# Substitutions in a minibinder against a MarR family regulator

The target is a bacterial MarR family transcriptional regulator.

Target sequence: MTKKRRLIYQINVARHAMMKYLDAGSRETLGVSATQLTALMALRENGGLLMSELAEVLMLDKSAVTGLAKRMIANELIVRVPSENDARASLLKVTAKGNEKIELGLKLLKGVNKQISEGFTEDELVIVSRFLEHLRSTFSND

Starting binder: SSSREELAQEVTFFRLLAFAGDEDAAESLRRIAQRRVRDERELRELRRAHREARRASRSGDEELRRRALGRAAFVYARIISRAVRR

Every structure and outcome here is computed, and none has been confirmed by experiment.

## D24Q/R78H/R82H

In the starting binder, the first reference, R78 lies against target V57, R82 forms a salt bridge with target E56, and D24 has no lasting contact. The mutant is a poorer predicted binder and cannot be placed reliably. Histidine is shorter and mostly neutral, so losing the salt bridge may contribute.

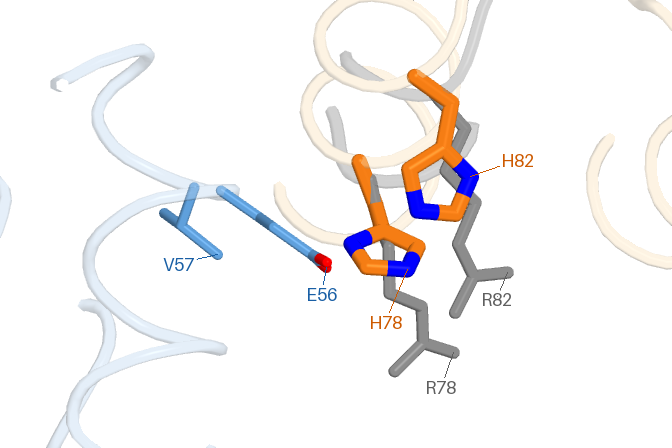
R78H and R82H beside target E56 and V57, with old side chains gray, new ones orange and target residues blue. Here and below, any dashes link polar atoms that lie close in one sampled model; the text follows the consensus of the predictions, so the two can differ.

## L16F/A20I/F74M

Binder L16 rests on target L37, T38 and M41, A20 on target L109, and F74 on target N46, L49 and V57. Predicted affinity decreases, and the binding mode becomes uncertain. All three remain hydrophobic, which suggests that shape matters too.

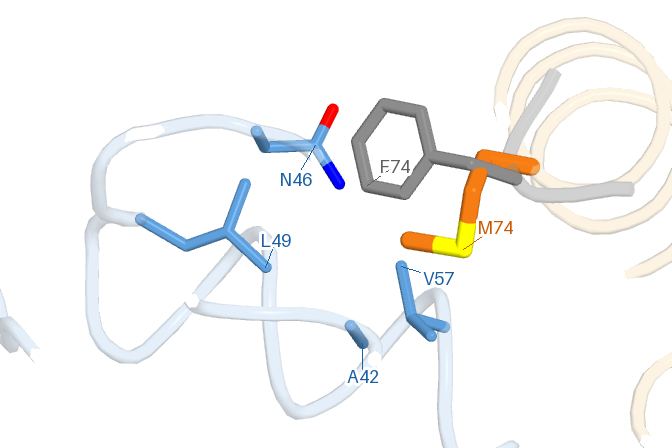
F74M with target A42, N46, L49 and V57.

## A8Q/F19I/S81F

Binder A8 touches target M59, F19 meets target M41, E45, I102 and L106, and S81 hydrogen-bonds to the backbone of target E56. The calculation disfavors this mutant and gives no dependable complex. A ring and a hydroxyl disappear together, so the cause is unresolved.

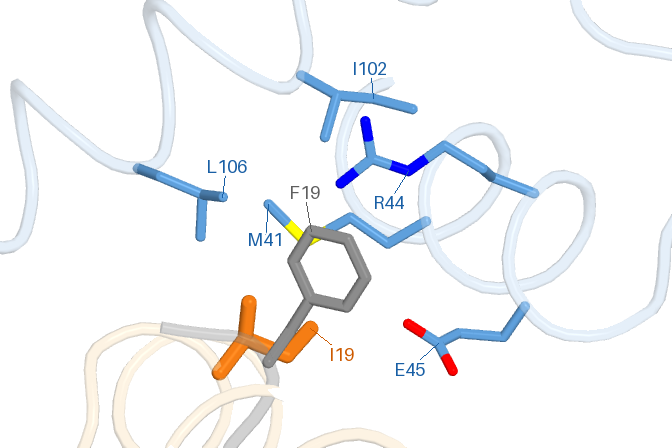
F19I with target M41, R44, E45, I102 and L106.

## F19Y/F74Y/I79L

Binder F19 covers the patch around target M41, F74 covers target N46, L49 and V57, and I79 has no regular partner. This mutant is a better predicted binder and becomes the reference.

Y74 keeps the same neighbors, while Y19 retains only target M41 and E45. Binder F13 gains target L22, and R71 loses its salt bridge to target E45. Tyrosine may suit these partly polar surfaces, but the contacts do not explain the gain or single out a substitution.

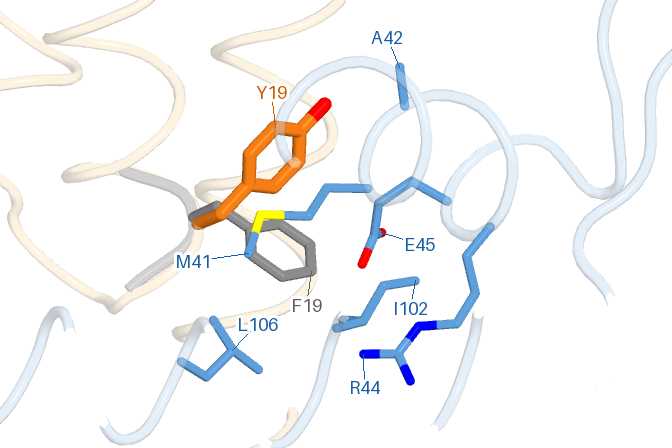
F19Y with target M41, A42, R44, E45, I102 and L106.

## Y19L

The binder's Y19 sits against target M41 and E45. Leucine is predicted to diminish binding sharply, leaving no trustworthy placement. Since phenylalanine and tyrosine both support a modelled interface, the broad, flat ring is probably what leucine lacks.

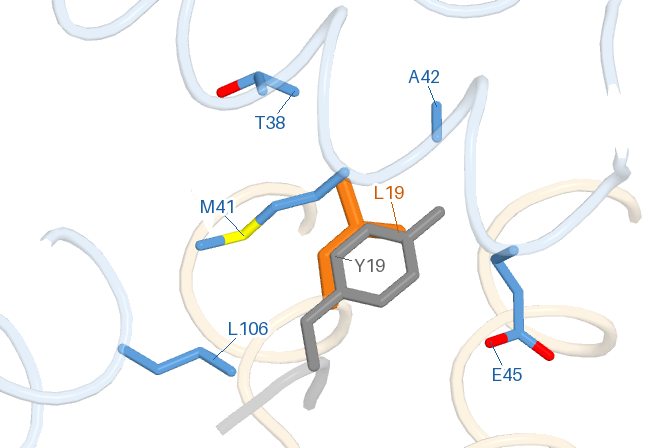
Y19L with target T38, M41, A42, E45 and L106.

## R15E

Binder R15 contacts target T38 and V57 and hydrogen-bonds to the V57 backbone. Predicted affinity increases greatly, making this the new reference.

E15 keeps only the contact with target V57. Binder T12 shifts from target T38 to L58, Y19 gains target A42, and R71 gains a backbone hydrogen bond with target E45. No salt bridge to E15 appears, so the benefit may come from removing a long, positive side chain from a largely uncharged patch.

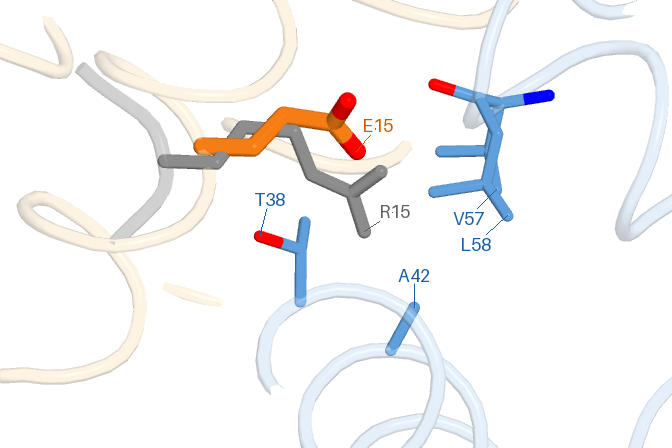
R15E with target T38, A42, V57 and L58.

## E15L/S28G/R36Y

Binder E15 touches target V57, while S28 and R36 make no persistent contacts. The mutant is superior by the score, and all three substitutions carry forward in the reference.

L15 lies against target T38. Binder T12 returns there from target L58, and R71 loses its backbone hydrogen bond. Leucine plausibly suits the patch better than a charge does, though G28 and Y36 could help without touching the target.

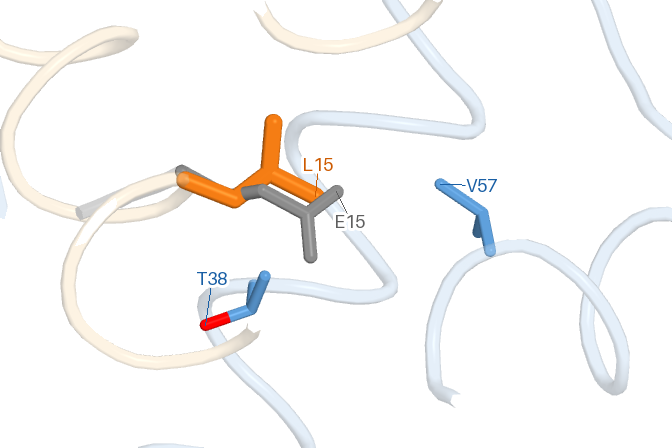
E15L with target T38 and V57.

## R35A

The binder's R35 only grazes target N141 and D142. Predicted affinity is essentially unchanged, so the reference stays. Alanine loses those contacts, suggesting that the target's C-terminal tail contributes little.

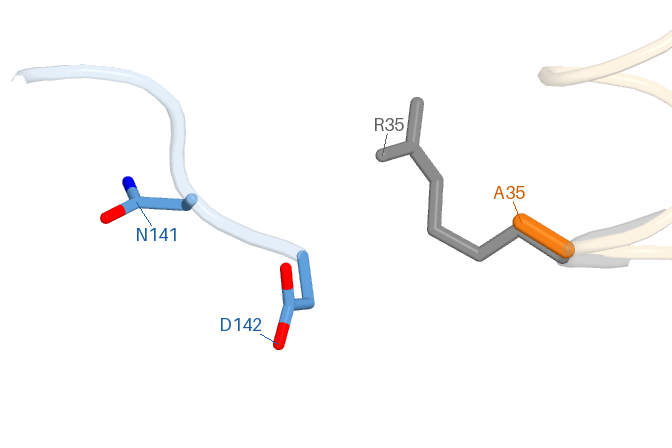
R35A with target N141 and D142.

## L15F/Y74W/I80L

Binder L15 contacts target T38, Y74 contacts target N46, L49 and V57, and I80 contacts target M59. The result is a much poorer predicted binder.

F15 adds target M41 and A42, while W74 adds A42 and a hydrogen bond to target N46. L80 loses target M59, and binder Y19 loses A42. The larger rings may crowd Y19, so extra contacts need not mean a better fit.

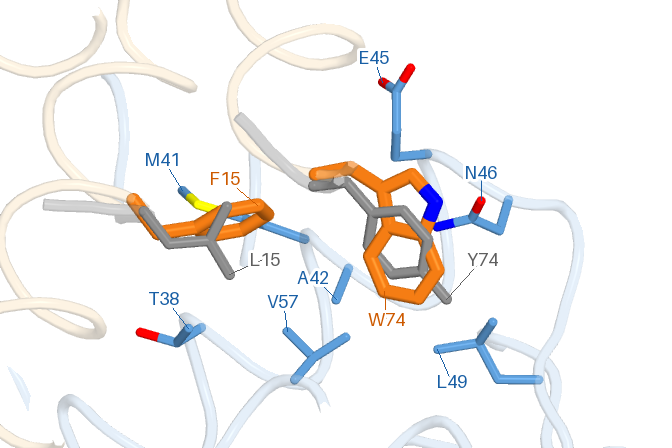
Y74W and L15F with target T38, M41, A42, E45, N46, L49 and V57.

## A20R/R67E/Y74E

Binder A20 brushes target L106 and L109, R67 pairs with target E45, and Y74 covers target N46, L49 and V57. The calculation strongly disfavors the mutant and finds no convincing arrangement. Charges beside hydrophobic residues, or repulsion between binder E67 and target E45, could be responsible.

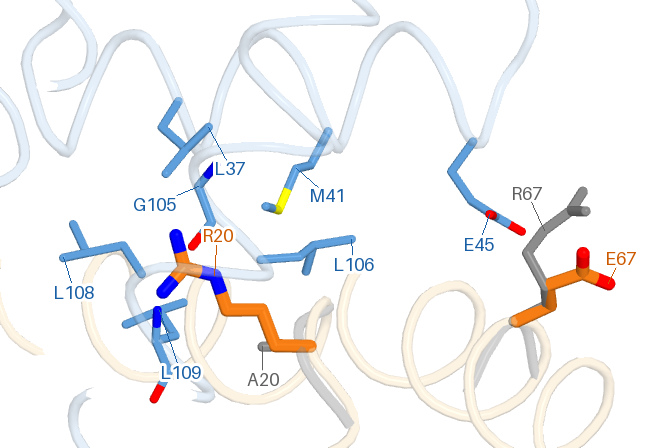
A20R and R67E, laid onto the earlier design's pose, with target L37, M41, E45, G105, L106, L108 and L109.

## R67K

Binder R67 forms a salt bridge with target E45. The score is about level, and arginine is retained. Lysine preserves the bridge, so either positive side chain seems adequate.

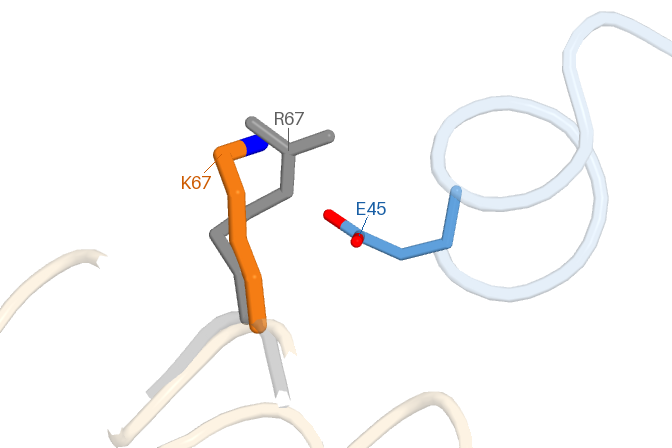
R67K with target E45.

## L17R/R71F/A77I

Binder L17 lightly touches target L109, R71 forms a salt bridge with target E45, and A77 skims target V57. Predicted affinity decreases steeply, and the complex is no longer well defined. The new charge, the missing bridge or the added bulk could each contribute.

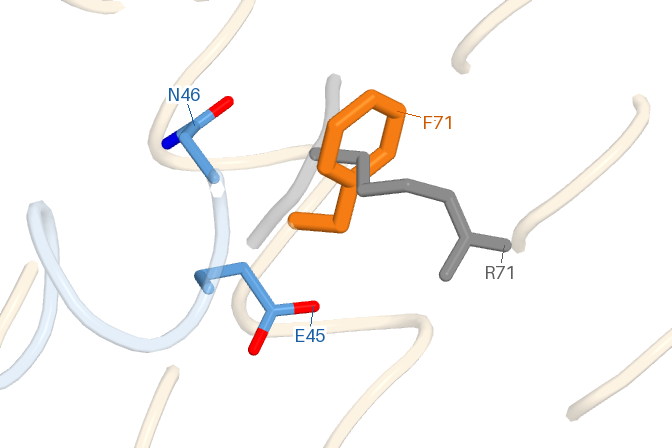
R71F with target E45 and N46.

## L15F/R67K/S81Y

Binder L15 meets target T38, R67 pairs with target E45, and S81 hydrogen-bonds to the target E56 backbone. This combination is far inferior by the score.

F15 again reaches target M41 and A42, and binder Y19 trades A42 for a hydrogen bond to target R44. K67 hardly reaches target E45, while A77 settles against target V57. Y81 contacts target E56 and M59 but lacks serine's hydrogen bond. R67K was neutral alone, which casts suspicion on the two new rings.

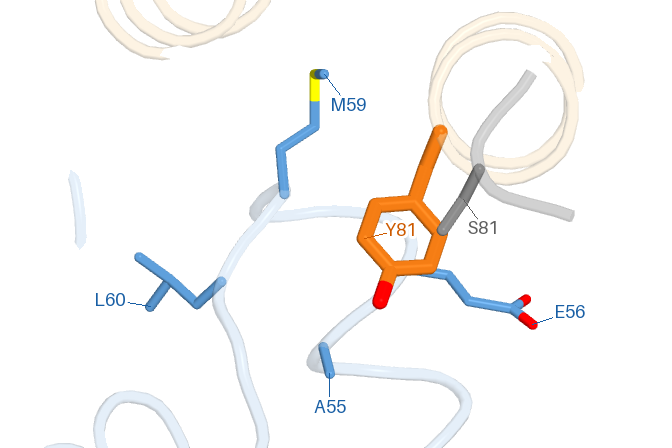
S81Y with target A55, E56, M59 and L60.

## Y19M/D24G/G28S

Binder Y19 contacts target M41, A42 and E45, whereas D24 and G28 have no stable partners. Together the substitutions are predicted to diminish binding. M19 keeps target M41 and A42 but loses E45, and binder I80 leaves target M59. This fits a preference for a ring at 19, although the other substitutions may matter.

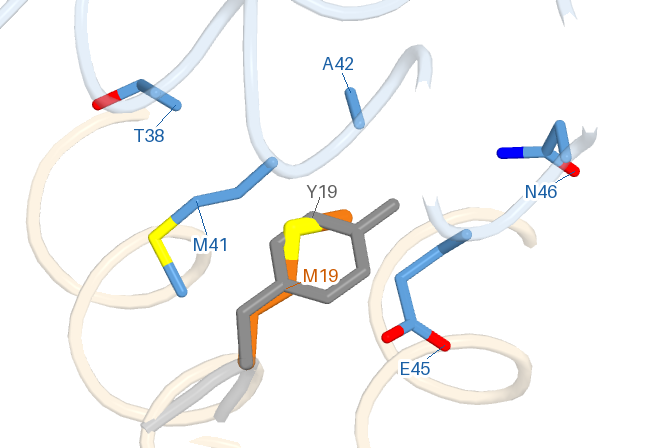
Y19M with target T38, M41, A42, E45 and N46.

## L16S

Binder L16 nestles among target L37, T38, M41 and L109. Predicted binding holds roughly steady, and the reference keeps leucine. Serine retains only target T38, but binder L17 moves against target L109 and may compensate. A well-connected residue can evidently be replaceable.

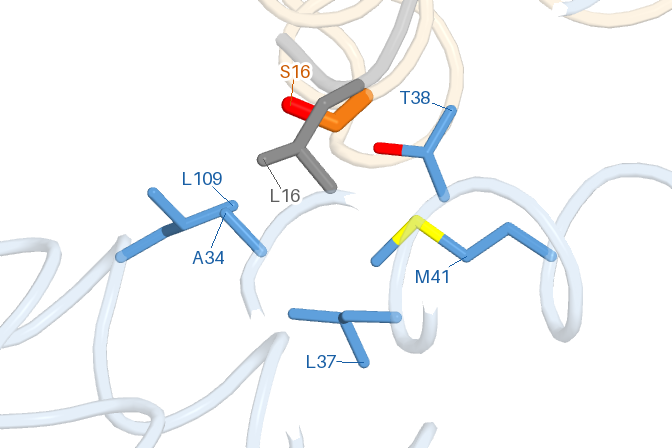
L16S with target A34, L37, T38, M41 and L109.

## L15F

Binder L15, which rests on target T38, now changes alone. The mutant is a poorer predicted binder.

F15 adds target M41 and A42, and binder Y19 again gives up A42, hydrogen-bonding to target R44. Binder R71 gains a backbone hydrogen bond with target E45. Y19 loses A42 in every F15 mutant, suggesting that the rings compete for space. The larger declines in the earlier combinations probably involve their other substitutions too.

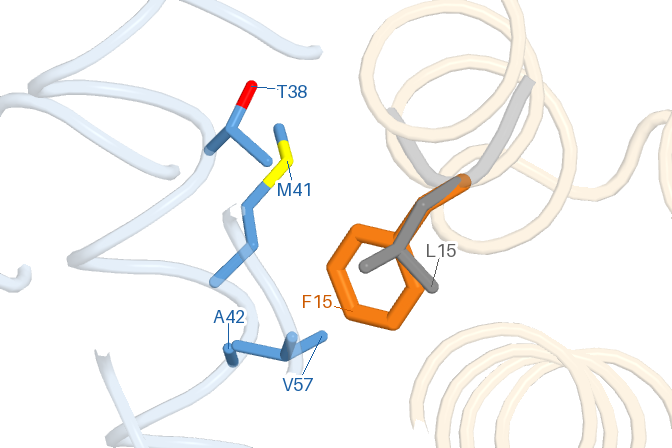
L15F with target T38, M41, A42 and V57.

## R71Q/V84Y/R85M

Binder R71 pairs with target E45, V84 grazes target M59, and R85 hydrogen-bonds to the target L60 backbone. The calculation shows no clear preference, so the reference stands. Q71 only brushes target E45 and N46, M85 loses contact, and Y84 lies against target M59. Either the lost polar bonds matter little or the new packing offsets them.

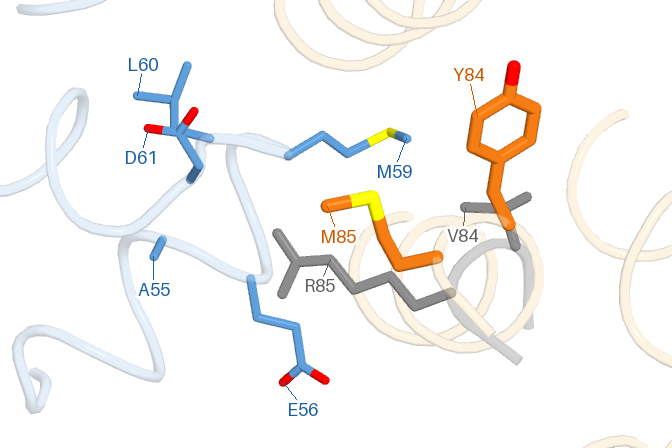
R85M and V84Y with target A55, E56, M59, L60 and D61.

## A77N

The binder's A77 makes slight contact with target V57. Predicted affinity hardly moves, and alanine stays. N77 rests against target V57 and hydrogen-bonds to its backbone, while binder V84 replaces I80 against target M59. The new bond may merely repay the cost of stripping water from the amide.

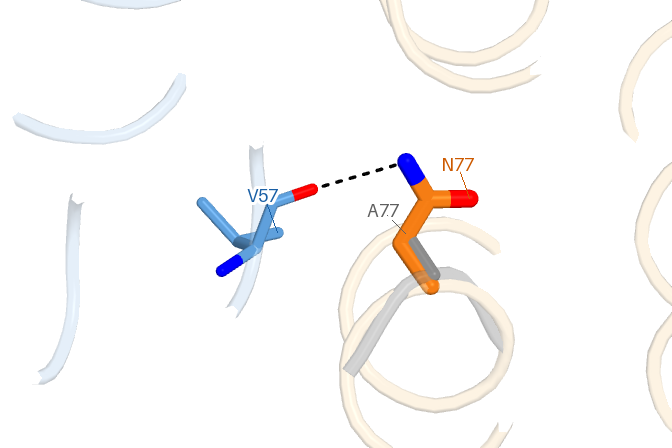
A77N with target V57.

## F13Y/Y74L/S81R

Binder F13 contacts target M19, Y74 spans target N46, L49 and V57, and S81 bonds to the target E56 backbone. The mutant is strongly disfavored by the calculation.

Y13 only skims target M19 and L22, and L74 keeps only target V57. R81 hydrogen-bonds to the backbones of target A55 and L60 and touches E56 and M59, while binder R82 stops packing against E56. The reduced coverage at 13 and 74 may outweigh the new bonds.

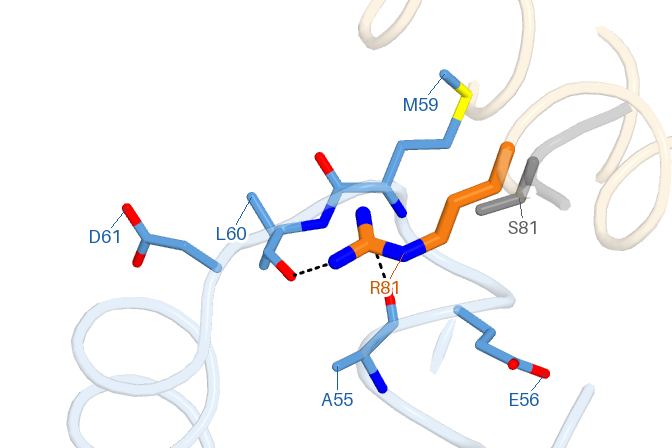
S81R with target A55, E56, M59, L60 and D61.

## What this target wants

The best design is the reference established by E15L/S28G/R36Y. Relative to the start it carries R15L/F19Y/S28G/R36Y/F74Y/I79L, and it is a far better predicted binder with a confidently modelled interface.

Final binder: SSSREELAQEVTFFLLLAYAGDEDAAEGLRRIAQRYVRDERELRELRRAHREARRASRSGDEELRRRALGRAAYVYARLISRAVRR

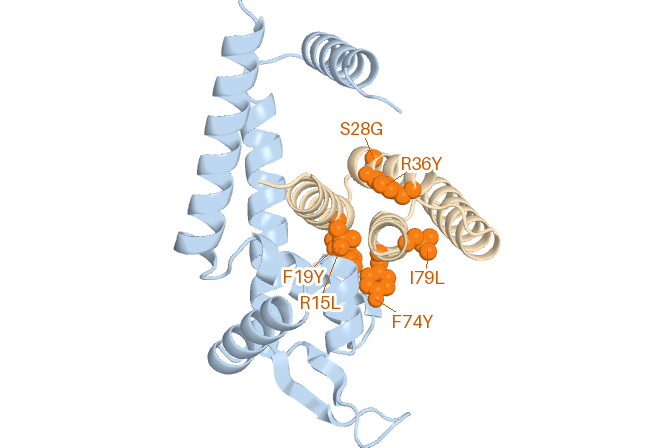
The final complex, with the target pale blue, the binder pale orange and side chains that differ from the start as orange spheres.

Binder helices 1 and 4 carry the interface. In helix 1, the predictions favor an aromatic ring at 19 against target M41, A42 and E45, and a medium-sized residue such as leucine at 15 beside target T38. Binder L7, A8 and V11 cover target M59, and F13 meets target M19, while position 16 tolerates serine.

In helix 4, the predictions favor keeping tyrosine at 74 over target N46, L49 and V57, serine at 81, and arginines at 78 and 82 near target E56, though these were changed only in combinations. Binder R67 and R71 pair with target E45, and lysine also serves at 67.

The clearest things to avoid, by the calculation, are leucine at 19 and arginine or phenylalanine at 15. Combinations that put charges against the hydrophobic patches also fare poorly, and extra contacts bring no predicted gain when they come at a neighbor's expense.